The surface this binder covers is a stretch of loop on the target together with the strands beside it, offering both exposed backbone and hydrophobic side chains. The target is a TonB family C-terminal domain-containing protein from Cytophagaceae, possibly just one domain of it, and the binder is a helical minibinder of 88 residues.

Target sequence: MVPQRRNGAFPNARLALSISTLLIGLLMACSQRSLPTQSSQTDYQAAIDEEVFTVVEVPPGFPGGNAGLSSYLRENLRYPEAAIKAKVQGKVFVSFLVTKEGTIRNVAILKGFGYGINEEAIRLIQAMPNWIPGRQSGHPVNVKYNLVVPFDY

Starting binder: SAELLRVAREIRDALRRQGRLSKETIEQFILDLEAAIYEAQMEGEDAEVYDEALENLREAMDAGLSADELNKILQEALRDVIEYDEGQ

A model of the two together, with the target as the first chain:
Amino acid sequence: MVPQRRNGAFPNARLALSISTLLIGLLMACSQRSLPTQSSQTDYQAAIDEEVFTVVEVPPGFPGGNAGLSSYLRENLRYPEAAIKAKVQGKVFVSFLVTKEGTIRNVAILKGFGYGINEEAIRLIQAMPNWIPGRQSGHPVNVKYNLVVPFDY
Amino acid sequence: SAELLRVAREIRDALRRQGRLSKETIEQFILDLEAAIYEAQMEGEDAEVYDEALENLREAMDAGLSADELNKILQEALRDVIEYDEGQ
């Protein structure tokens, strides 16, 4: 198994390519007592569990798929009054973590607008139900998901 | 940057696995590249090569090119930026 890169929890951090169980052991208590930085198998599994992907074999999904996501955005978006008055329309780039458990974390606006639009986009994402987690090599994984939220009136 | 290269490689690997991507999937990959470029630029990194490739992809998408044409442009763009970045 080639460890997948995990960048979301550690900016620029790259877990050393942990190759085989020879270098990263789980449940090897002995390694912590006598020798240097060789990881246990528990440490190897923890490192894999912390890895964050962007593009995976099975992407994370909103309940009900893209249709469910579209309906959620349409039904729950509250256009800010200030944005209406200023006649501001556009697309907000939002990034968030979908964990391997399906929870949403680390909501951020990558590209957006003033007039309350960014705050509403954050509220929309944070109010979502749990997502179906992404999968890589048959395992649920953490995925940094990017979404466009259109603000059209 | 290491994050930009990682995302580009993940997209290339997905394209190799799937063969031909739908327009919807290509749009998502463009968004993923856009996000990574934006973050690299906020960290002060030079992303000009990726930014140019992304602009060409968006122009092709807006021009309504076929999925086959978009797949070809995406494949070429990924090869070019990955080869450039790996050659640094």

At the outset, the binder's first helix lies along the target loop at Thr54, Val55 and Glu57. Its second helix touches that loop too, and extends across the target's strands at Phe93, Leu110, Lys144 and Asn146. Each step makes one mutation in the working design, meaning the best so far, and is compared with it. All structures and outcomes here are computed predictions, untested by experiment.

Q: What happens when the binder's Ile11, in the first helix, is mutated to Ala?

A: Predicted binding is greatly reduced. Ile11 only grazes the target's Val55, yet with Ala the model cannot place the binder with confidence. So faint a contact does not explain the loss, though the larger side chain may help support this part of the starting design. The mutation is dropped.

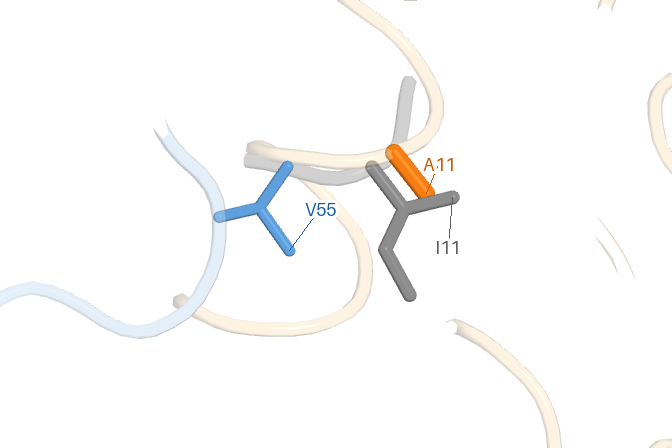
Ile11 to Ala, overlaid on the earlier pose near Val55, with the old side chain gray, the new one orange and target residues blue. Only one of the repeated predictions is pictured each time, with dashes for its possible hydrogen bonds; a bond that most other predictions lack is treated as absent in the text.

Q: In the second helix, what does Asp32 to His do?

A: It is predicted to impair binding severely. Asp32 rests against the target's Thr54 and hydrogen-bonds to its Asn146, linking loop and strand. His gives no reliable pose, perhaps because a bulkier, mostly neutral ring cannot stand in for a compact carboxylate.

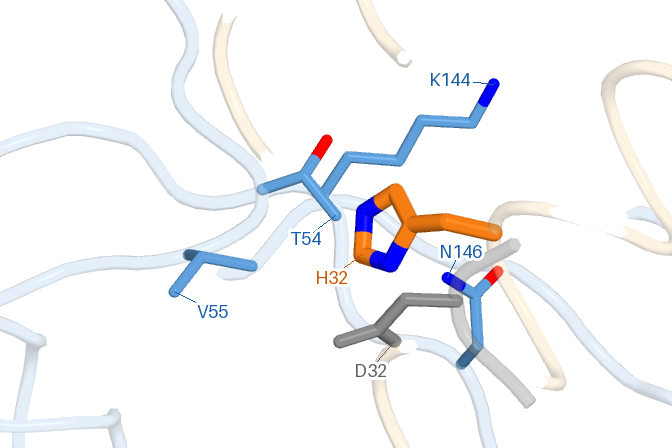
Asp32 to His, overlaid on the earlier pose, with the target's Thr54, Val55, Lys144 and Asn146.

Q: And at the same position, Asp32 to Tyr?

A: Predicted affinity again falls sharply. The Thr54 and Asn146 contacts give way to an uncertain placement. Both His and Tyr can form hydrogen bonds, so the likely requirement is Asp's size, geometry or charge, which these variants cannot separate. The starting binder remains the working design.

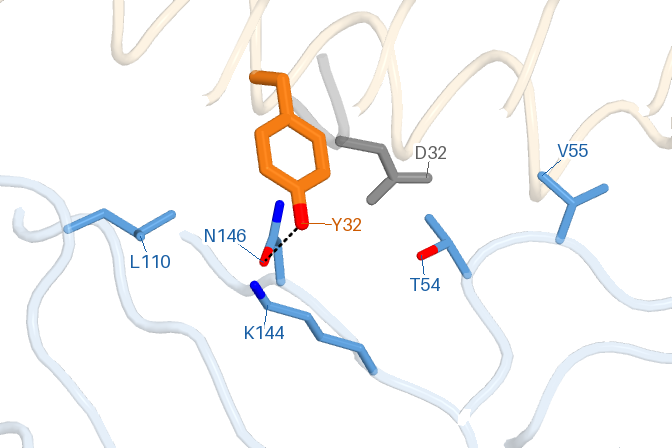
Asp32 to Tyr, with the target's Thr54, Val55, Leu110, Lys144 and Asn146.

Q: How does Ala14 to Leu, in the first helix, fare?

A: It outperforms the working design in silico. Ala14 hardly reaches the target's Val55, whereas Leu packs against both Val55 and Glu57. The binder's Ile11 now settles onto Val55 as well, and its Arg17 forms a salt bridge with Glu57, although its Leu31 loses touch with the target's Asn146 and Leu147. The longer hydrophobic side chain seems to fill a gap over the loop. Leu14 is carried forward.

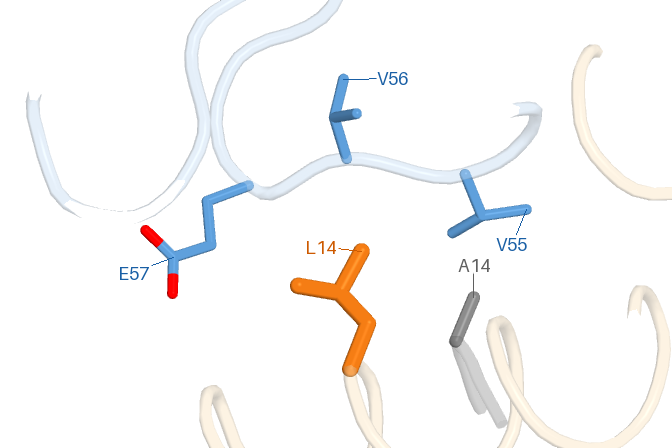
Ala14 to Leu, with the target's Val55, Val56 and Glu57.

Q: What about Ala47 to Thr, in a loop of the binder?

A: Predicted binding is essentially unchanged. Neither residue has a lasting contact with the target. Elsewhere, the binder's Leu31 recovers Asn146 and Leu147, and its Tyr38 trades the target's Leu110 for Phe93. These rearrangements bring no net benefit, so Ala47 stays.

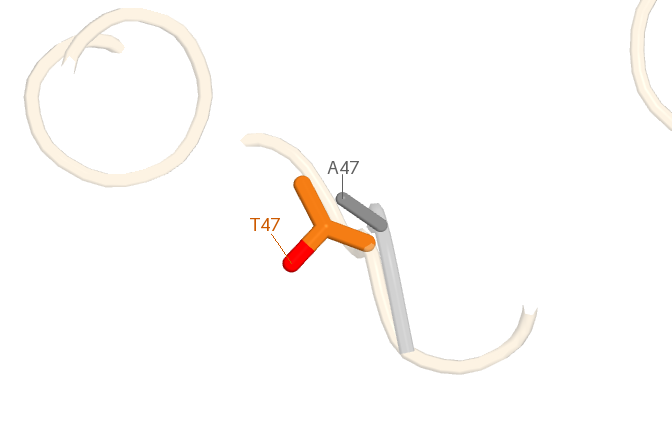
Ala47 to Thr, with no target residue near enough to draw.

Q: What follows from Thr25 to Val, in the second helix?

A: Predicted affinity falls. Thr25 has no persistent contact, and Val, with a methyl in place of the hydroxyl, merely brushes the target's Pro59. The binder shifts, losing the hydrogen bonds from its Arg6 to the target's Thr54 and from its Glu10 to the backbone of Val55. These losses may contribute, but the contacts alone do not establish the cause. Thr25 is kept.

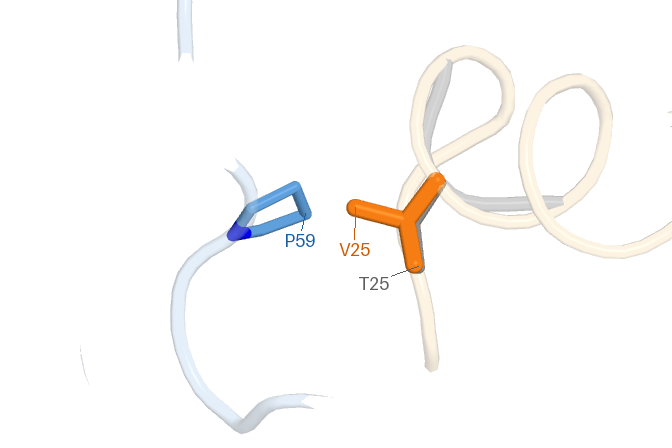
Thr25 to Val near the target's Pro59, with the old binder overlaid on the new pose.

Q: Suppose Val7, in the first helix, is mutated to Ile?

A: Predicted binding holds about level. Val7 packs against the target's Thr54, while the slightly larger Ile only skims Thr54 and Val55. The pose moves, and the same Arg6 and Glu10 hydrogen bonds disappear as in the previous step. Losing them therefore need not be costly, and cannot by itself account for the Val25 result. The working design retains Val7.

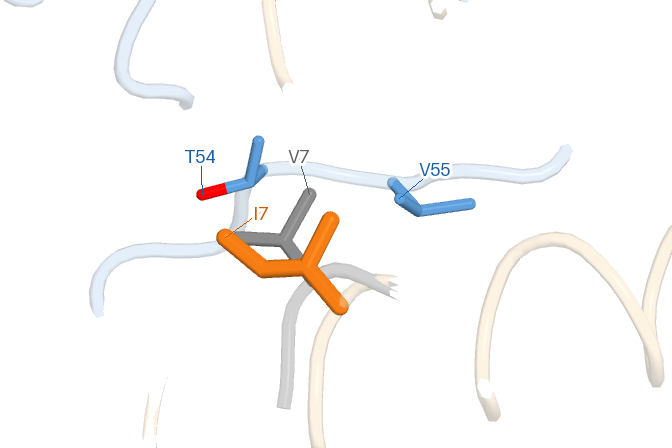
Val7 to Ile, with the target's Thr54 and Val55.

Q: In the third helix, what comes of Glu59 to Asp?

A: There is no appreciable change in predicted affinity. The mutation keeps the negative charge and shortens a side chain that makes no regular contact with the target in either form, so the interface presumably has little to respond to. It is not adopted.

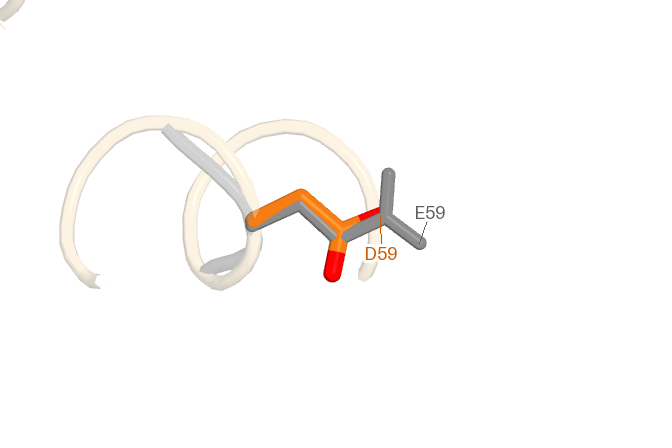
Glu59 to Asp, with the old binder overlaid on the new pose and no target residue in range.

Q: Back in the first helix, what does Ile11 to Asp do?

A: This variant badly underperforms in silico. In the working design Ile11 packs against the target's Val55, and with Asp no dependable pose emerges. A carboxylate pressed against a hydrophobic side chain would give up water without gaining a partner, which plausibly explains the drop. Asp is rejected.

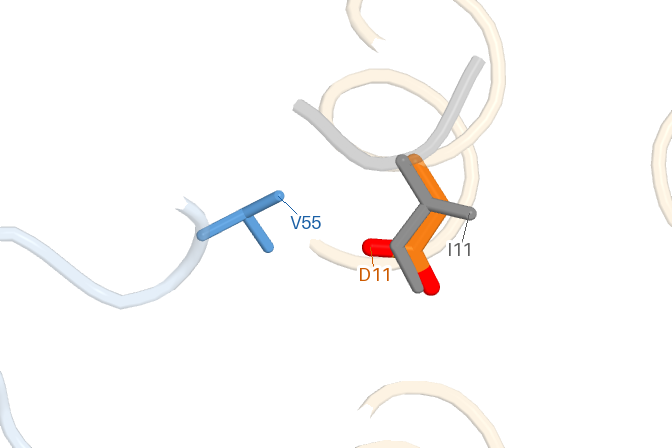
Ile11 to Asp, with the target's Val55.

Q: How about Gln28 to Asn, in the second helix?

A: Predicted binding is strongly reduced. Gln28 hydrogen-bonds to the backbone of the target's Asn146, and the variant cannot be placed reliably. Asn offers the same amide on a side chain one carbon shorter, which suggests that reach is what matters. A strand's backbone has little freedom to come and meet a shorter partner. Gln28 stays.

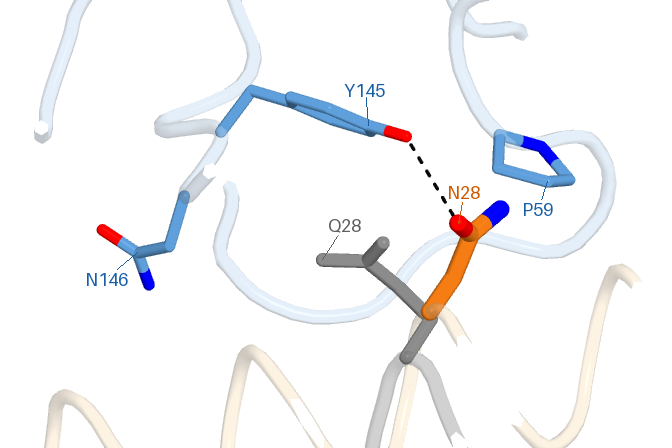
Gln28 to Asn, with the target's Pro59, Tyr145 and Asn146.

Q: What happens with Ile11 to Ala in the current working design?

A: Predicted binding is greatly improved. Ala packs against the target's Val55 just as Ile does. Around it, the binder's Glu10 now rests on the target's Phe53, its Glu34 forms a salt bridge with Lys111, and its Glu39 packs against Leu110. Ala11 joins Leu14 in the working design.

The same mutation has the opposite outcome in the first step, and the only difference in sequence is position 14, one helical turn away. One reading is that Val55 needs a large hydrophobic neighbor at one of these positions. Once Leu14 supplies it, a small, nonpolar residue at 11 may let the helices sit more snugly.

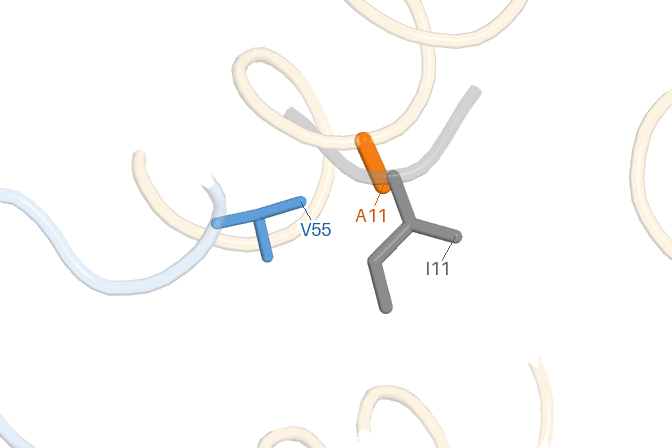
Ile11 to Ala, with the target's Val55.

Q: Next door, what is the effect of Glu10 to Arg?

A: Predicted affinity falls steeply. Glu10 packs against the target's Phe53 and Val55 and hydrogen-bonds to the backbone of Thr54 and Val55. Arg leaves the model unsure where the binder sits. A carboxylate accepts hydrogen bonds from backbone NH groups, a role that a longer, positively charged donor is unlikely to fill.

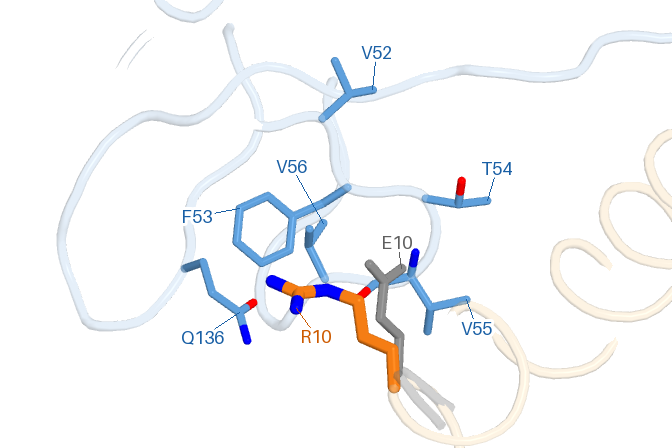
Glu10 to Arg, overlaid on the earlier pose, with the target's Val52 through Val56 and Gln136.

Q: And Glu10 to Val?

A: This too is predicted to impair binding heavily, and no convincing pose is found. Val could offer some hydrophobic packing, but its short side chain cannot hydrogen-bond to the loop. Both replacements remove the acceptor, suggesting that the loop needs one here, although Val is also less favorable in a helix. Glu10 is retained.

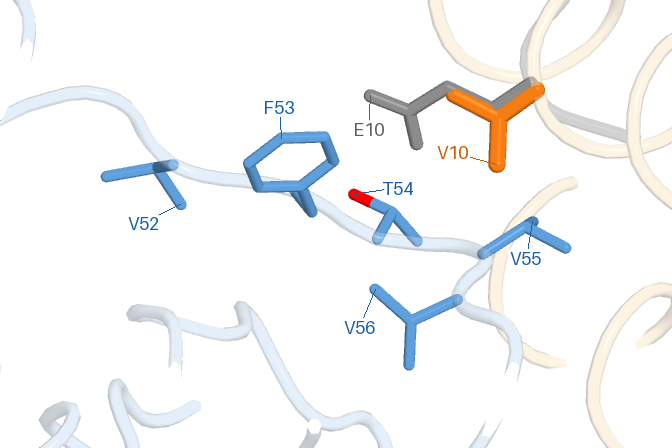
Glu10 to Val, overlaid on the earlier pose, with the target's Val52 through Val56.

Q: In the second helix, how does Leu31 to Ala turn out?

A: It underperforms in silico by a wide margin. Leu31 lies against the ring of the target's Phe93, and with Ala the binder has no well-defined placement. A lone methyl probably cannot cover that hydrophobic patch on the strands. Leu31 remains.

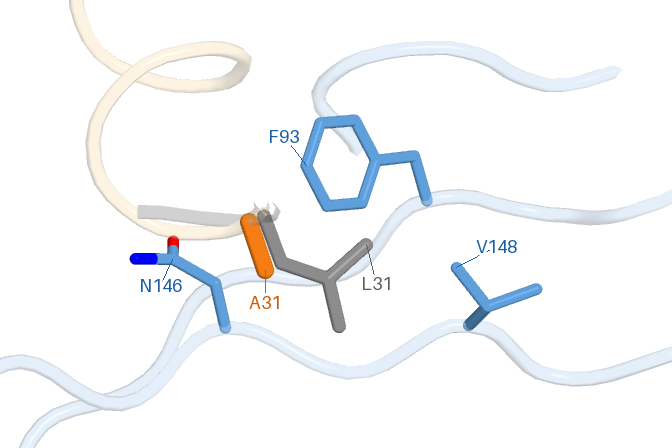
Leu31 to Ala, overlaid on the earlier pose, with the target's Phe93, Asn146 and Val148.

Q: Further along that helix, what does Tyr38 to Leu do?

A: Predicted binding is about the same. Tyr38 hydrogen-bonds to the backbone of the target's Leu110 and packs against Leu110 and Lys111. Leu gives up the Leu110 contacts, keeps Lys111 and picks up Phe93. The new hydrophobic packing may offset the lost hydrogen bond. With nothing gained, Tyr38 stays.

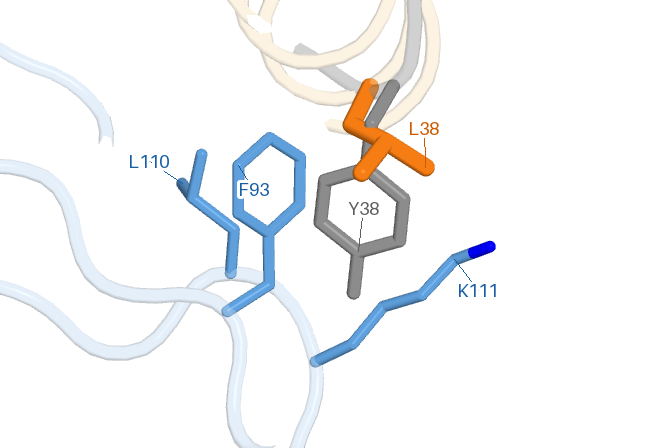
Tyr38 to Leu, with the target's Phe93, Leu110 and Lys111.

The best design overall carries two mutations, Ala14 to Leu and Ile11 to Ala. It far outperforms the starting binder in silico, and its interface is modelled with confidence.

Final binder: SAELLRVAREARDLLRRQGRLSKETIEQFILDLEAAIYEAQMEGEDAEVYDEALENLREAMDAGLSADELNKILQEALRDVIEYDEGQ

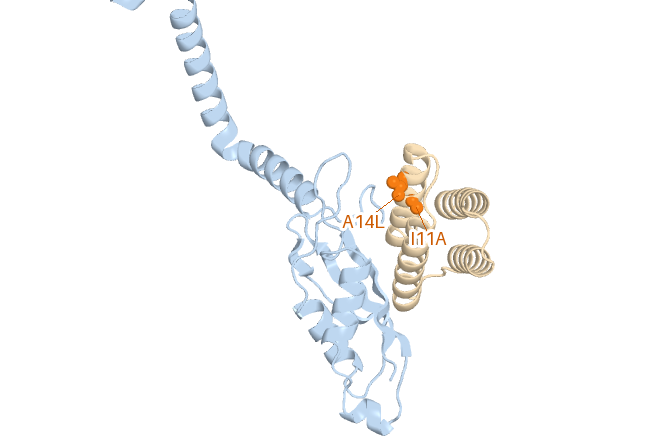
The whole final complex, with the target pale blue, the binder pale orange and the side chains that differ from the start as orange spheres.

What, then, does this target want from a binder? Along its loop, the predictions favor Glu at binder position 10 to meet the backbone of Thr54 and Val55, and a large hydrophobic residue such as Leu at 14 to cover Val55 through Glu57. Small, nonpolar Ala is favored at 11, provided Leu14 is present. On the strands, they favor Gln28 for its reach to the backbone of Asn146, compact Asp32 between Thr54 and Asn146, and a Leu-sized hydrophobe at 31 against Phe93.

Position 38 accepts Tyr or Leu, and position 7 Val or Ile. Modelled salt bridges join the binder's Arg17 to the target's Glu57, its Glu34 to Lys111, and its Glu3 and Glu39 to Lys144, though no step tests them directly.

The predictions argue against Asp at 11, Ala at both 11 and 14, losing the carboxylate at 10, rings at 32, shorter side chains at 28 or 31, and Val at 25.